The target is Mflv_4140, a UPF0102 family protein from Actinomycetes. The site of interest is an arginine-rich helix, the loop and strand that follow it, and a neighbouring loop bearing a tyrosine.

Target sequence: MTRTDTRAGVGALGEQLAVDYLQGLGLRVLARNWRCRYGELDVVVADDAVQAVVFVEVKTRTTDRFGGVAEAVTPVKVRRLRRLAGLWLSEQDARWESVRLDVVTVRIGQGRSPELTHIEGVG

The starting design is a 94-residue minibinder: EEEALERNLRLLRRILERIRRRGASTAPYFLEIVPSRSGFYELGEDDDFSVLAGDGRRVIVSPADSPEEVATIEELEEAIRIVEEMLEEVRRRQ

Predicted complex (target, then binder):
């Protein structure tokens, strides 16, 4: 196992943990790692009970640095998520009553249980 | 739906008027017009929005994040026409 494989594996684990968490809330996964020429969306889920679609940015950390949380909520990041959300919506046949943008941060450390922070409605 | 389209139209018109007043040919905005099958949604506020227009196209506008992201007068005029058409359609349904 190399450091490159470990980092790729950590990111994939972080995303899966986020998806598991979101599904545990009763949310249905619509897309993962959706790409277009302007960027990508990490996870898209539906809350069928209220007819909402939620665009989730997933951040995986191996440290407790503050920069990650601040970057996830910056106005520039939120604008980019909105652009991508609009583009994703343009491809769908389904209709939702509302749209929400969320951030999920997953901290993974050797010898520690993963910790997850979920910030709803960043935009 | 009608109120949201009116707000979006006012914004697009303000952007275009500002360009013309300055004698410029572009504004520092990201603007895309894409096919859309989903229903009407307004995302964001002020100058950061996305709306489904009358002919099944979605107009997406946000402030520019880089110098390459510019909206031309022609693109703004087309976006305005699209939103105007949708607004007319919404009003007819009443």

Every structure here is computed, and every effect reflects a model's assessment of the interface rather than a measurement. Each trial alters the running best, which is initially the starting design.

Trial 1. Do R18E, E32D and G39P together weaken the interaction? Binder E32 forms a salt bridge with target R37 and a hydrogen bond with target Y38. Binder G39 grazes target R95, while binder R18 makes no lasting contact.

Result: Yes, the predicted interaction is far weaker, with no reliable binding pose. The shorter acid or the stiffened loop could be responsible, but their effects cannot be separated here.

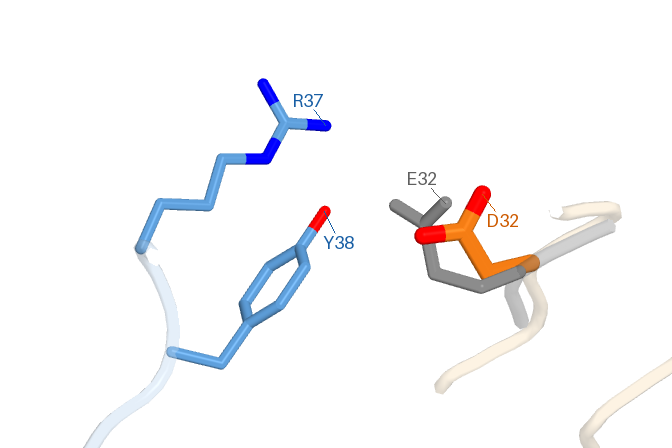
E32D overlaid on the earlier pose, with the old side chain gray, the new one orange, and target R37 and Y38 blue. Throughout, dashed lines are the polar contacts of just the one model drawn; only those that persist from model to model count as bonds in the text.

Trial 2. Does F49E improve recognition of the target? F49 sits in the binder's third strand and has no consistent target partner.

Result: No, predicted recognition worsens sharply, and the binder's placement becomes uncertain. Contacts do not explain this; the phenylalanine may support the binder's own fold.

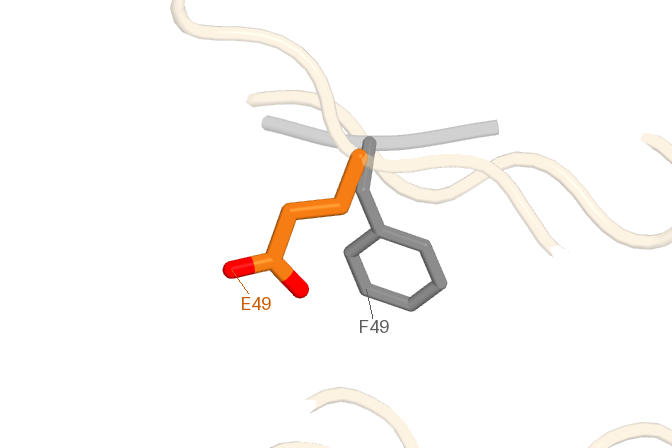
F49E on the earlier pose, with no target residue near enough to draw.

Trial 3. If we make G39Y, R58P and I60T, do we lose affinity? Binder G39 grazes target R95. On the binder's fourth strand, R58 lies against target G86, and I60 covers target R83, G86 and L87.

Result: Yes, predicted affinity falls steeply, leaving no convincing complex. Proline may disrupt the strand and threonine offers less hydrophobic surface, though neither is tested alone.

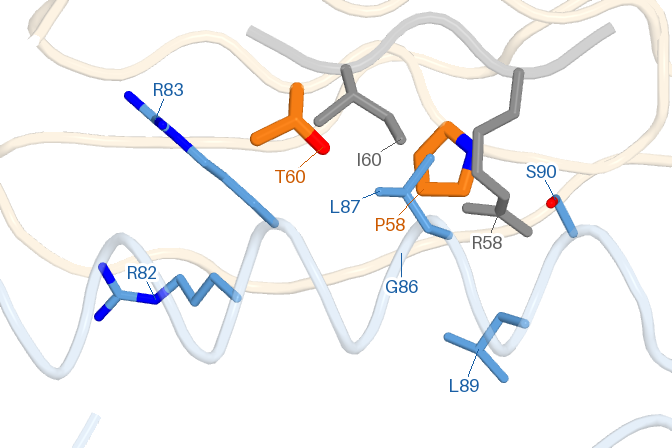
I60T and R58P on the earlier pose, near target R83, G86 and L87.

Trial 4. Does combining V34I, R37M and S38D weaken or strengthen the association? Binder V34 brushes target S90. Binder R37 hydrogen-bonds to target E91 and pairs with target D93, while binder S38 hydrogen-bonds to the target backbone at L89 and Q92.

Result: It greatly weakens the modelled association, and no dependable pose emerges. Removing a positive charge and adding a negative one near target D93 may contribute.

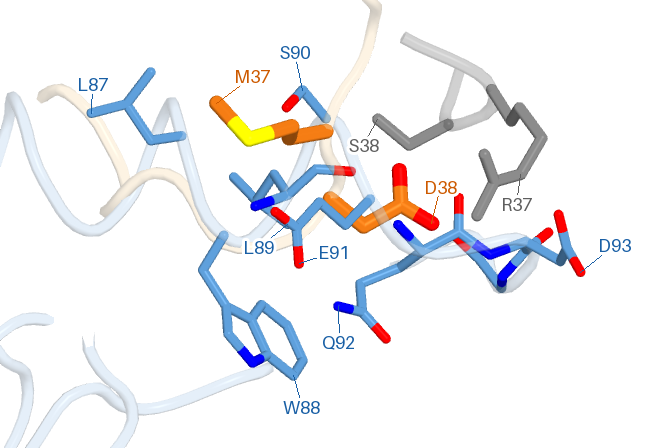
R37M and S38D on the earlier pose, near target L89, E91, Q92 and D93.

Trial 5. Do Y41E, D48E and D65H weaken the interaction? Binder Y41 nestles among target L89, R95, W96 and V99. Binder D48 forms a salt bridge with target R82, as binder D65 does with target R80 and R83.

Result: Yes, the computed interaction is much weaker, and its geometry is unresolved. A charge in the tyrosine's largely hydrophobic seat is one suspect, and disturbed salt bridges are another.

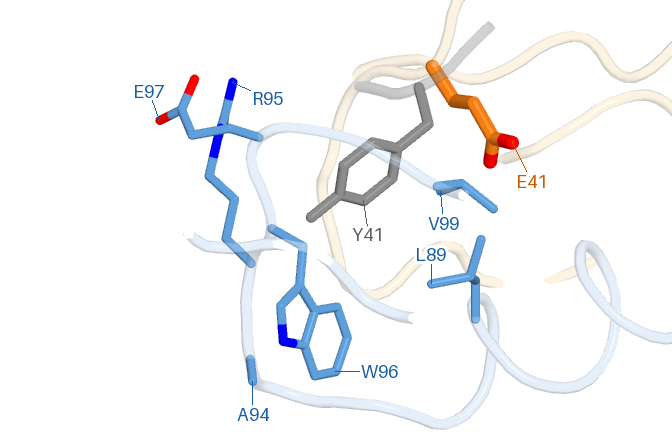
Y41E on the earlier pose, among target L89, R95, W96 and V99.

Trial 6. Does V34Y confer better recognition? This valine, on the binder's first strand, only brushes target S90.

Result: No, predicted recognition worsens, without a trustworthy pose. A bulky ring may crowd the target helix.

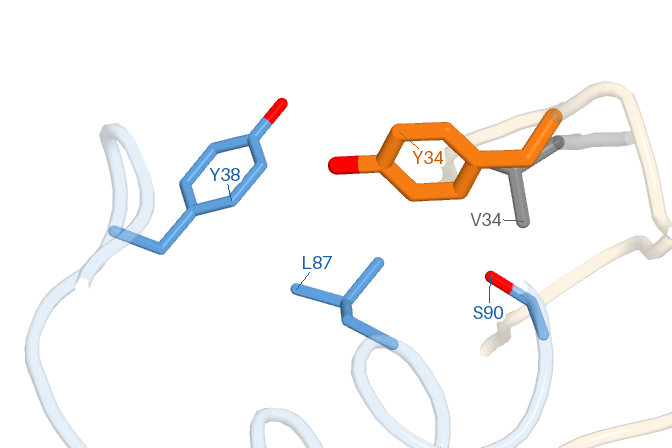
V34Y beside target Y38, L87 and S90.

Trial 7. If we make S38A, do we lose affinity? The binder's loop serine hydrogen-bonds to the backbone of target L89 and Q92.

Result: No, predicted affinity is roughly kept. Alanine rests against target L89, while both hydrogen bonds disappear, as does the one from binder R37 to target E91. These bonds seem dispensable, but without a gain the change is not retained.

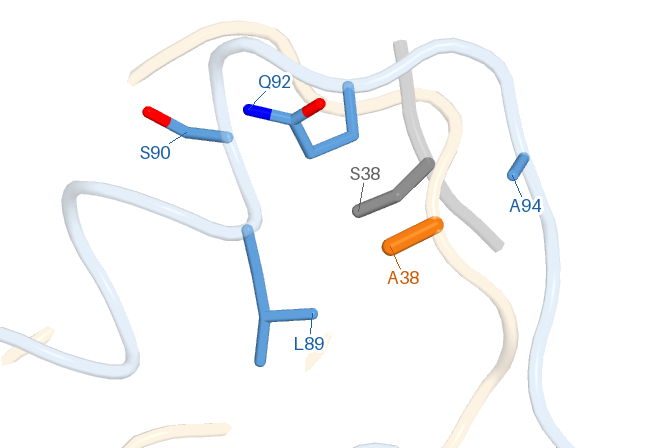
S38A beside target L89, S90 and Q92.

Trial 8. Does L43Q weaken or strengthen the association? L43, on the binder's second strand, leans on target V99.

Result: It does neither appreciably in the prediction, so the running best stands. Glutamine just reaches target R82, suggesting that the leucine's hydrophobic contact is not essential.

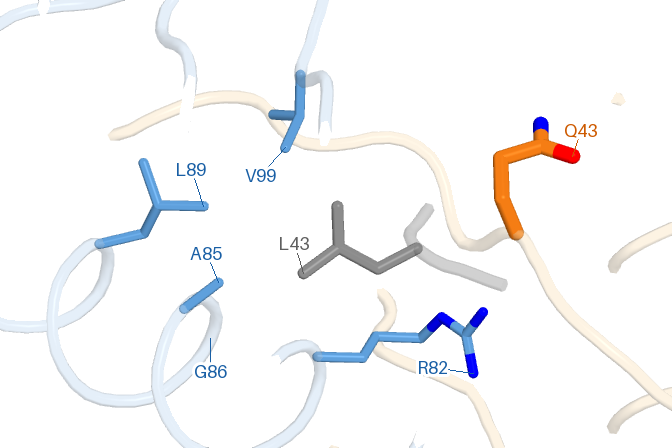
L43Q near target R82, A85 and V99.

Trial 9. Does R58D weaken the interaction? Binder R58 lies over G86 in the target helix.

Result: Yes, it severely weakens the predicted interaction, and the binder finds no clear placement. Aspartate probably cannot reach across the helix as arginine does, and the reversed charge may also matter.

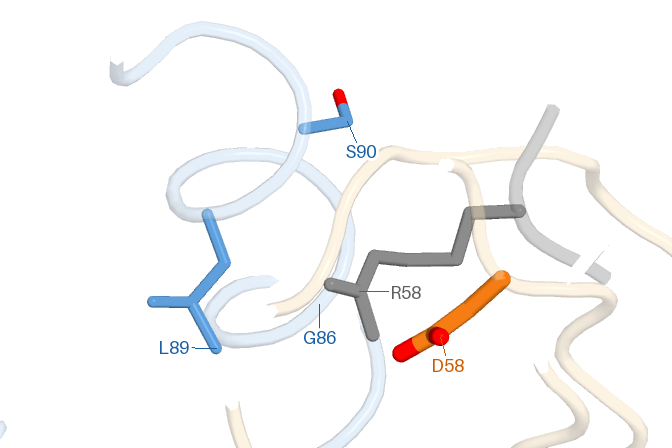
R58D on the earlier pose, near target G86, L89 and S90.

Trial 10. Does S38V improve recognition? This again replaces the binder serine that bonds to target L89 and Q92.

Result: No, computed recognition worsens and the pose is uncertain. Since alanine is tolerated, valine's branched shape is a likelier problem than the missing hydroxyl.

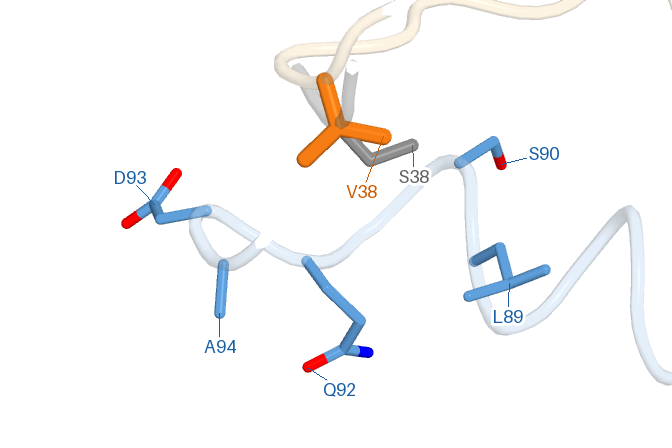
S38V beside target L89, S90 and Q92.

Trial 11. If we make P35V, do we lose affinity? P35 ends the binder's first strand, in glancing contact with target S90.

Result: Yes, expected affinity falls, with no well-defined complex. So light a contact explains little; proline's rigidity may help position the following loop.

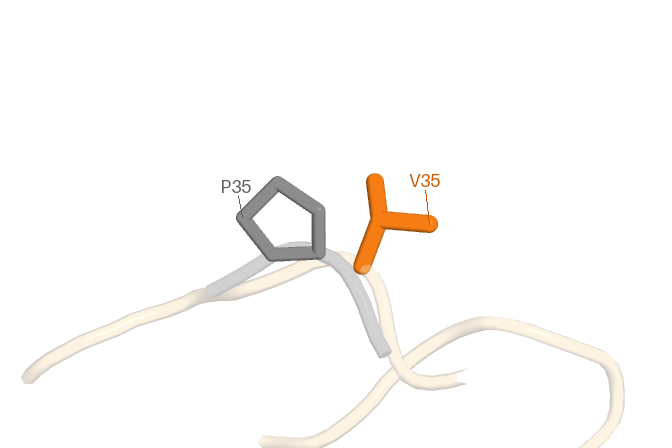
P35V, with no target residue near enough to draw.

Trial 12. Does V34G weaken or strengthen the association? It removes the binder side chain that brushes target S90.

Result: It greatly strengthens the predicted association and becomes the running best. Glycine itself makes no lasting contact, but binder L52 now meets target L89, and binder R58 reaches target L87 and hydrogen-bonds to target S90. Binder E32 loses its salt bridge to target R37, binder S38 its hydrogen bond to target L89, and binder Y41 its packing against target W96. Removing bulk probably lets the sheet settle against the helix, which also fits tyrosine's poor showing here.

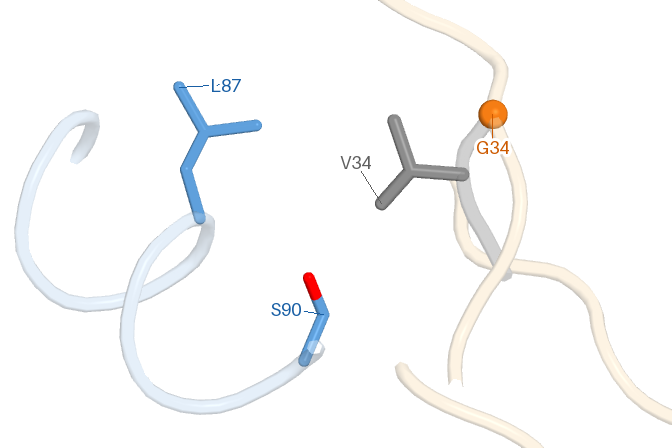
V34G beside target L87 and S90.

Trial 13. With V34G in place, do F30V, D48Q and I60Q weaken the interaction? Binder F30 touches target Y38 and R83, binder D48 meets target R79 and pairs with target R82, and binder I60 covers target G86 and L87.

Result: Yes, the modelled interaction is far weaker and lacks a reliable pose. Hydrophobic surface and a charge vanish together, so either loss could be responsible.

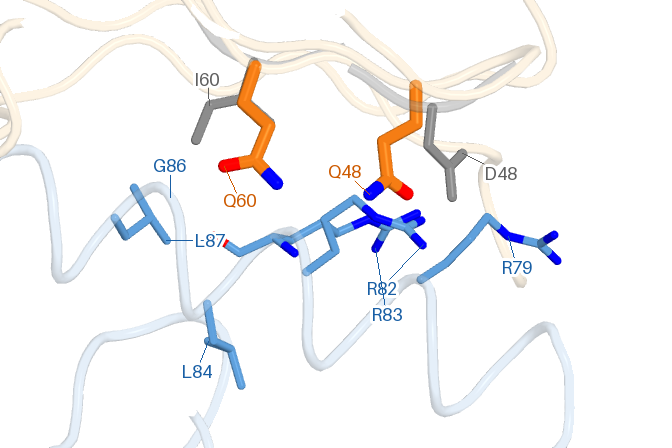
D48Q and I60Q on the earlier pose, near target R79, R82, G86 and L87.

Trial 14. Do F30Y, S36D and R37K improve recognition? Binder F30 contacts target Y38 and R83, binder S36 rests on target S90, and binder R37 engages target S90, E91 and D93.

Result: No, predicted recognition is much worse, and the docking is unclear. Lysine keeps the charge but may miss arginine's hydrogen bonding; the added hydroxyl or acid could equally be at fault.

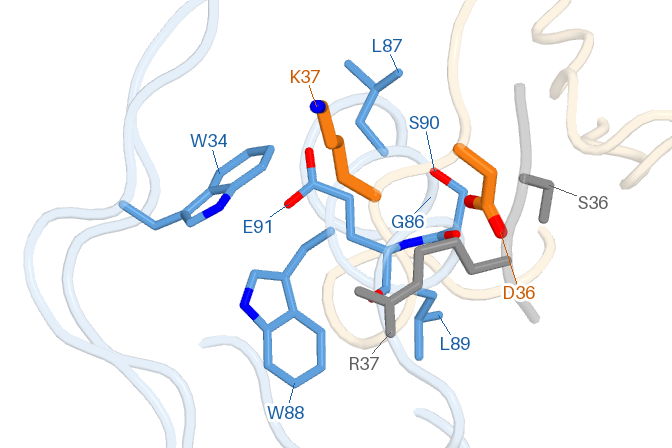
R37K and S36D on the earlier pose, near target L87, S90 and E91.

Trial 15. If we make E32D, S38A and E45G, do we lose affinity? In the running best, binder E32 rests on target Y38 and binder S38 on target S90, while binder E45 has no regular target partner.

Result: No, we gain predicted affinity, and all three changes join the running best. Their contacts are light: binder D32 with target Y38 and L87, binder A38 with target L89, S90 and Q92, and binder G45 with target R82. Binder I60 also regains contact with target R83. Smaller side chains may allow a closer fit, though no single change can take the credit.

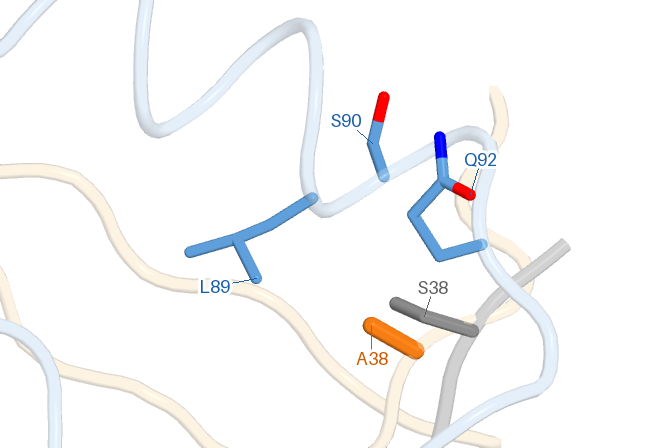
S38A with target L89, S90 and Q92.

Trial 16. Does V51I weaken or strengthen the association? V51, on the binder's third strand, makes no persistent target contact.

Result: Neither; the computed association is about the same, and the change is dropped. Isoleucine also stays out of the interface and probably fills the same structural role.

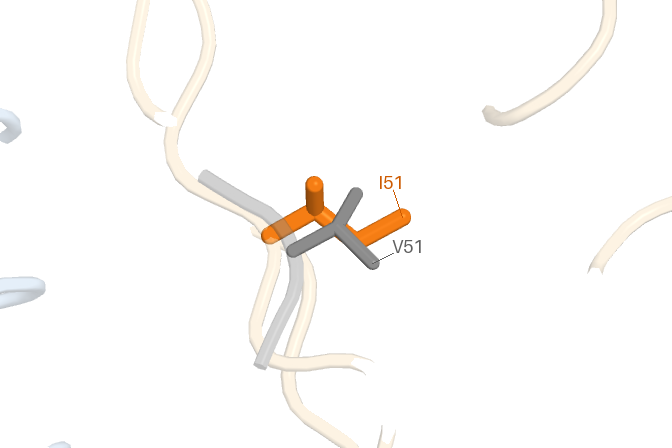
V51I, with no target residue near enough to draw.

Trial 17. Does P63Y weaken the interaction? Binder P63 sits against target R79, and its backbone hydrogen-bonds to target R83.

Result: Yes, the predicted interaction weakens drastically, with no credible pose. Tyrosine may be too large here, or the backbone may need proline's constraint.

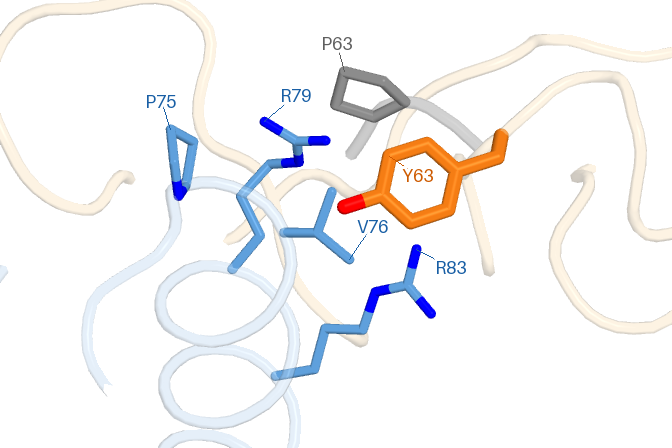
P63Y on the earlier pose, near target P75, V76, R79 and R83.

Trial 18. Does I60K confer better recognition? Binder I60 spans target R83, G86 and L87.

Result: No, modelled recognition is far worse, and the binder cannot be placed reliably. Lysine likely buries a positive charge beside the target's arginines. The threonine and glutamine variants also fit a need for hydrophobicity here, although both carry other changes.

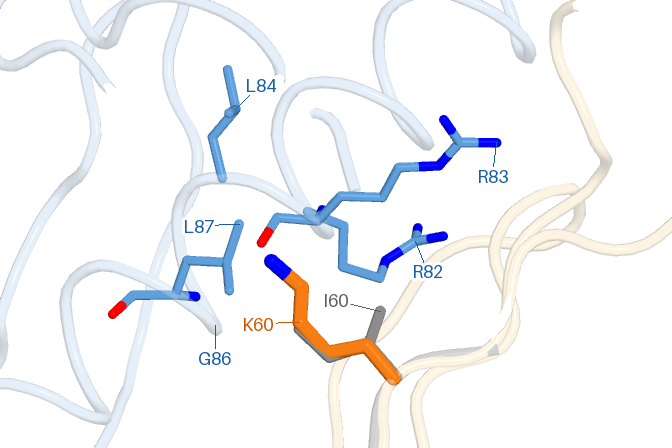
I60K on the earlier pose, near target R82, R83, G86 and L87.

The overall best carries E32D, V34G, S38A and E45G. It has a confidently modelled interface and is predicted to bind far better than the start.

Final sequence: EEEALERNLRLLRRILERIRRRGASTAPYFLDIGPSRAGFYELGGDDDFSVLAGDGRRVIVSPADSPEEVATIEELEEAIRIVEEMLEEVRRRQ

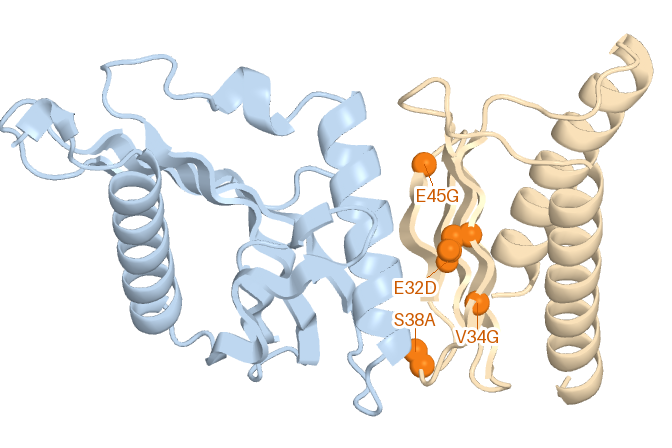
The final complex, with the target pale blue, the binder pale orange and the changed side chains as orange spheres.

The predictions favor a binder sheet lying close against the target helix. Its centre is hydrophobic: binder I60 covers target R83, G86 and L87, binder F30 meets target Y38 and R83, and binder L52 meets target L89. Acids answer the arginines, with binder D48 pairing with target R82, and binder D65 and E69 with target R83. Beyond the helix, binder R37 pairs with target D93, and the aromatic binder Y41 engages target W96 and V99. Apart from I60, these roles rest on modelled contacts or combined changes.

Elsewhere on the binder, the predictions favor glycine at 34, a small residue at 38, a long arginine at 58, prolines at 35 and 63, and phenylalanine at 49, with some freedom at 43 and 51. They argue against bulk at 34, branching at 38, an acid at 49 or 58, and a positive charge at 60.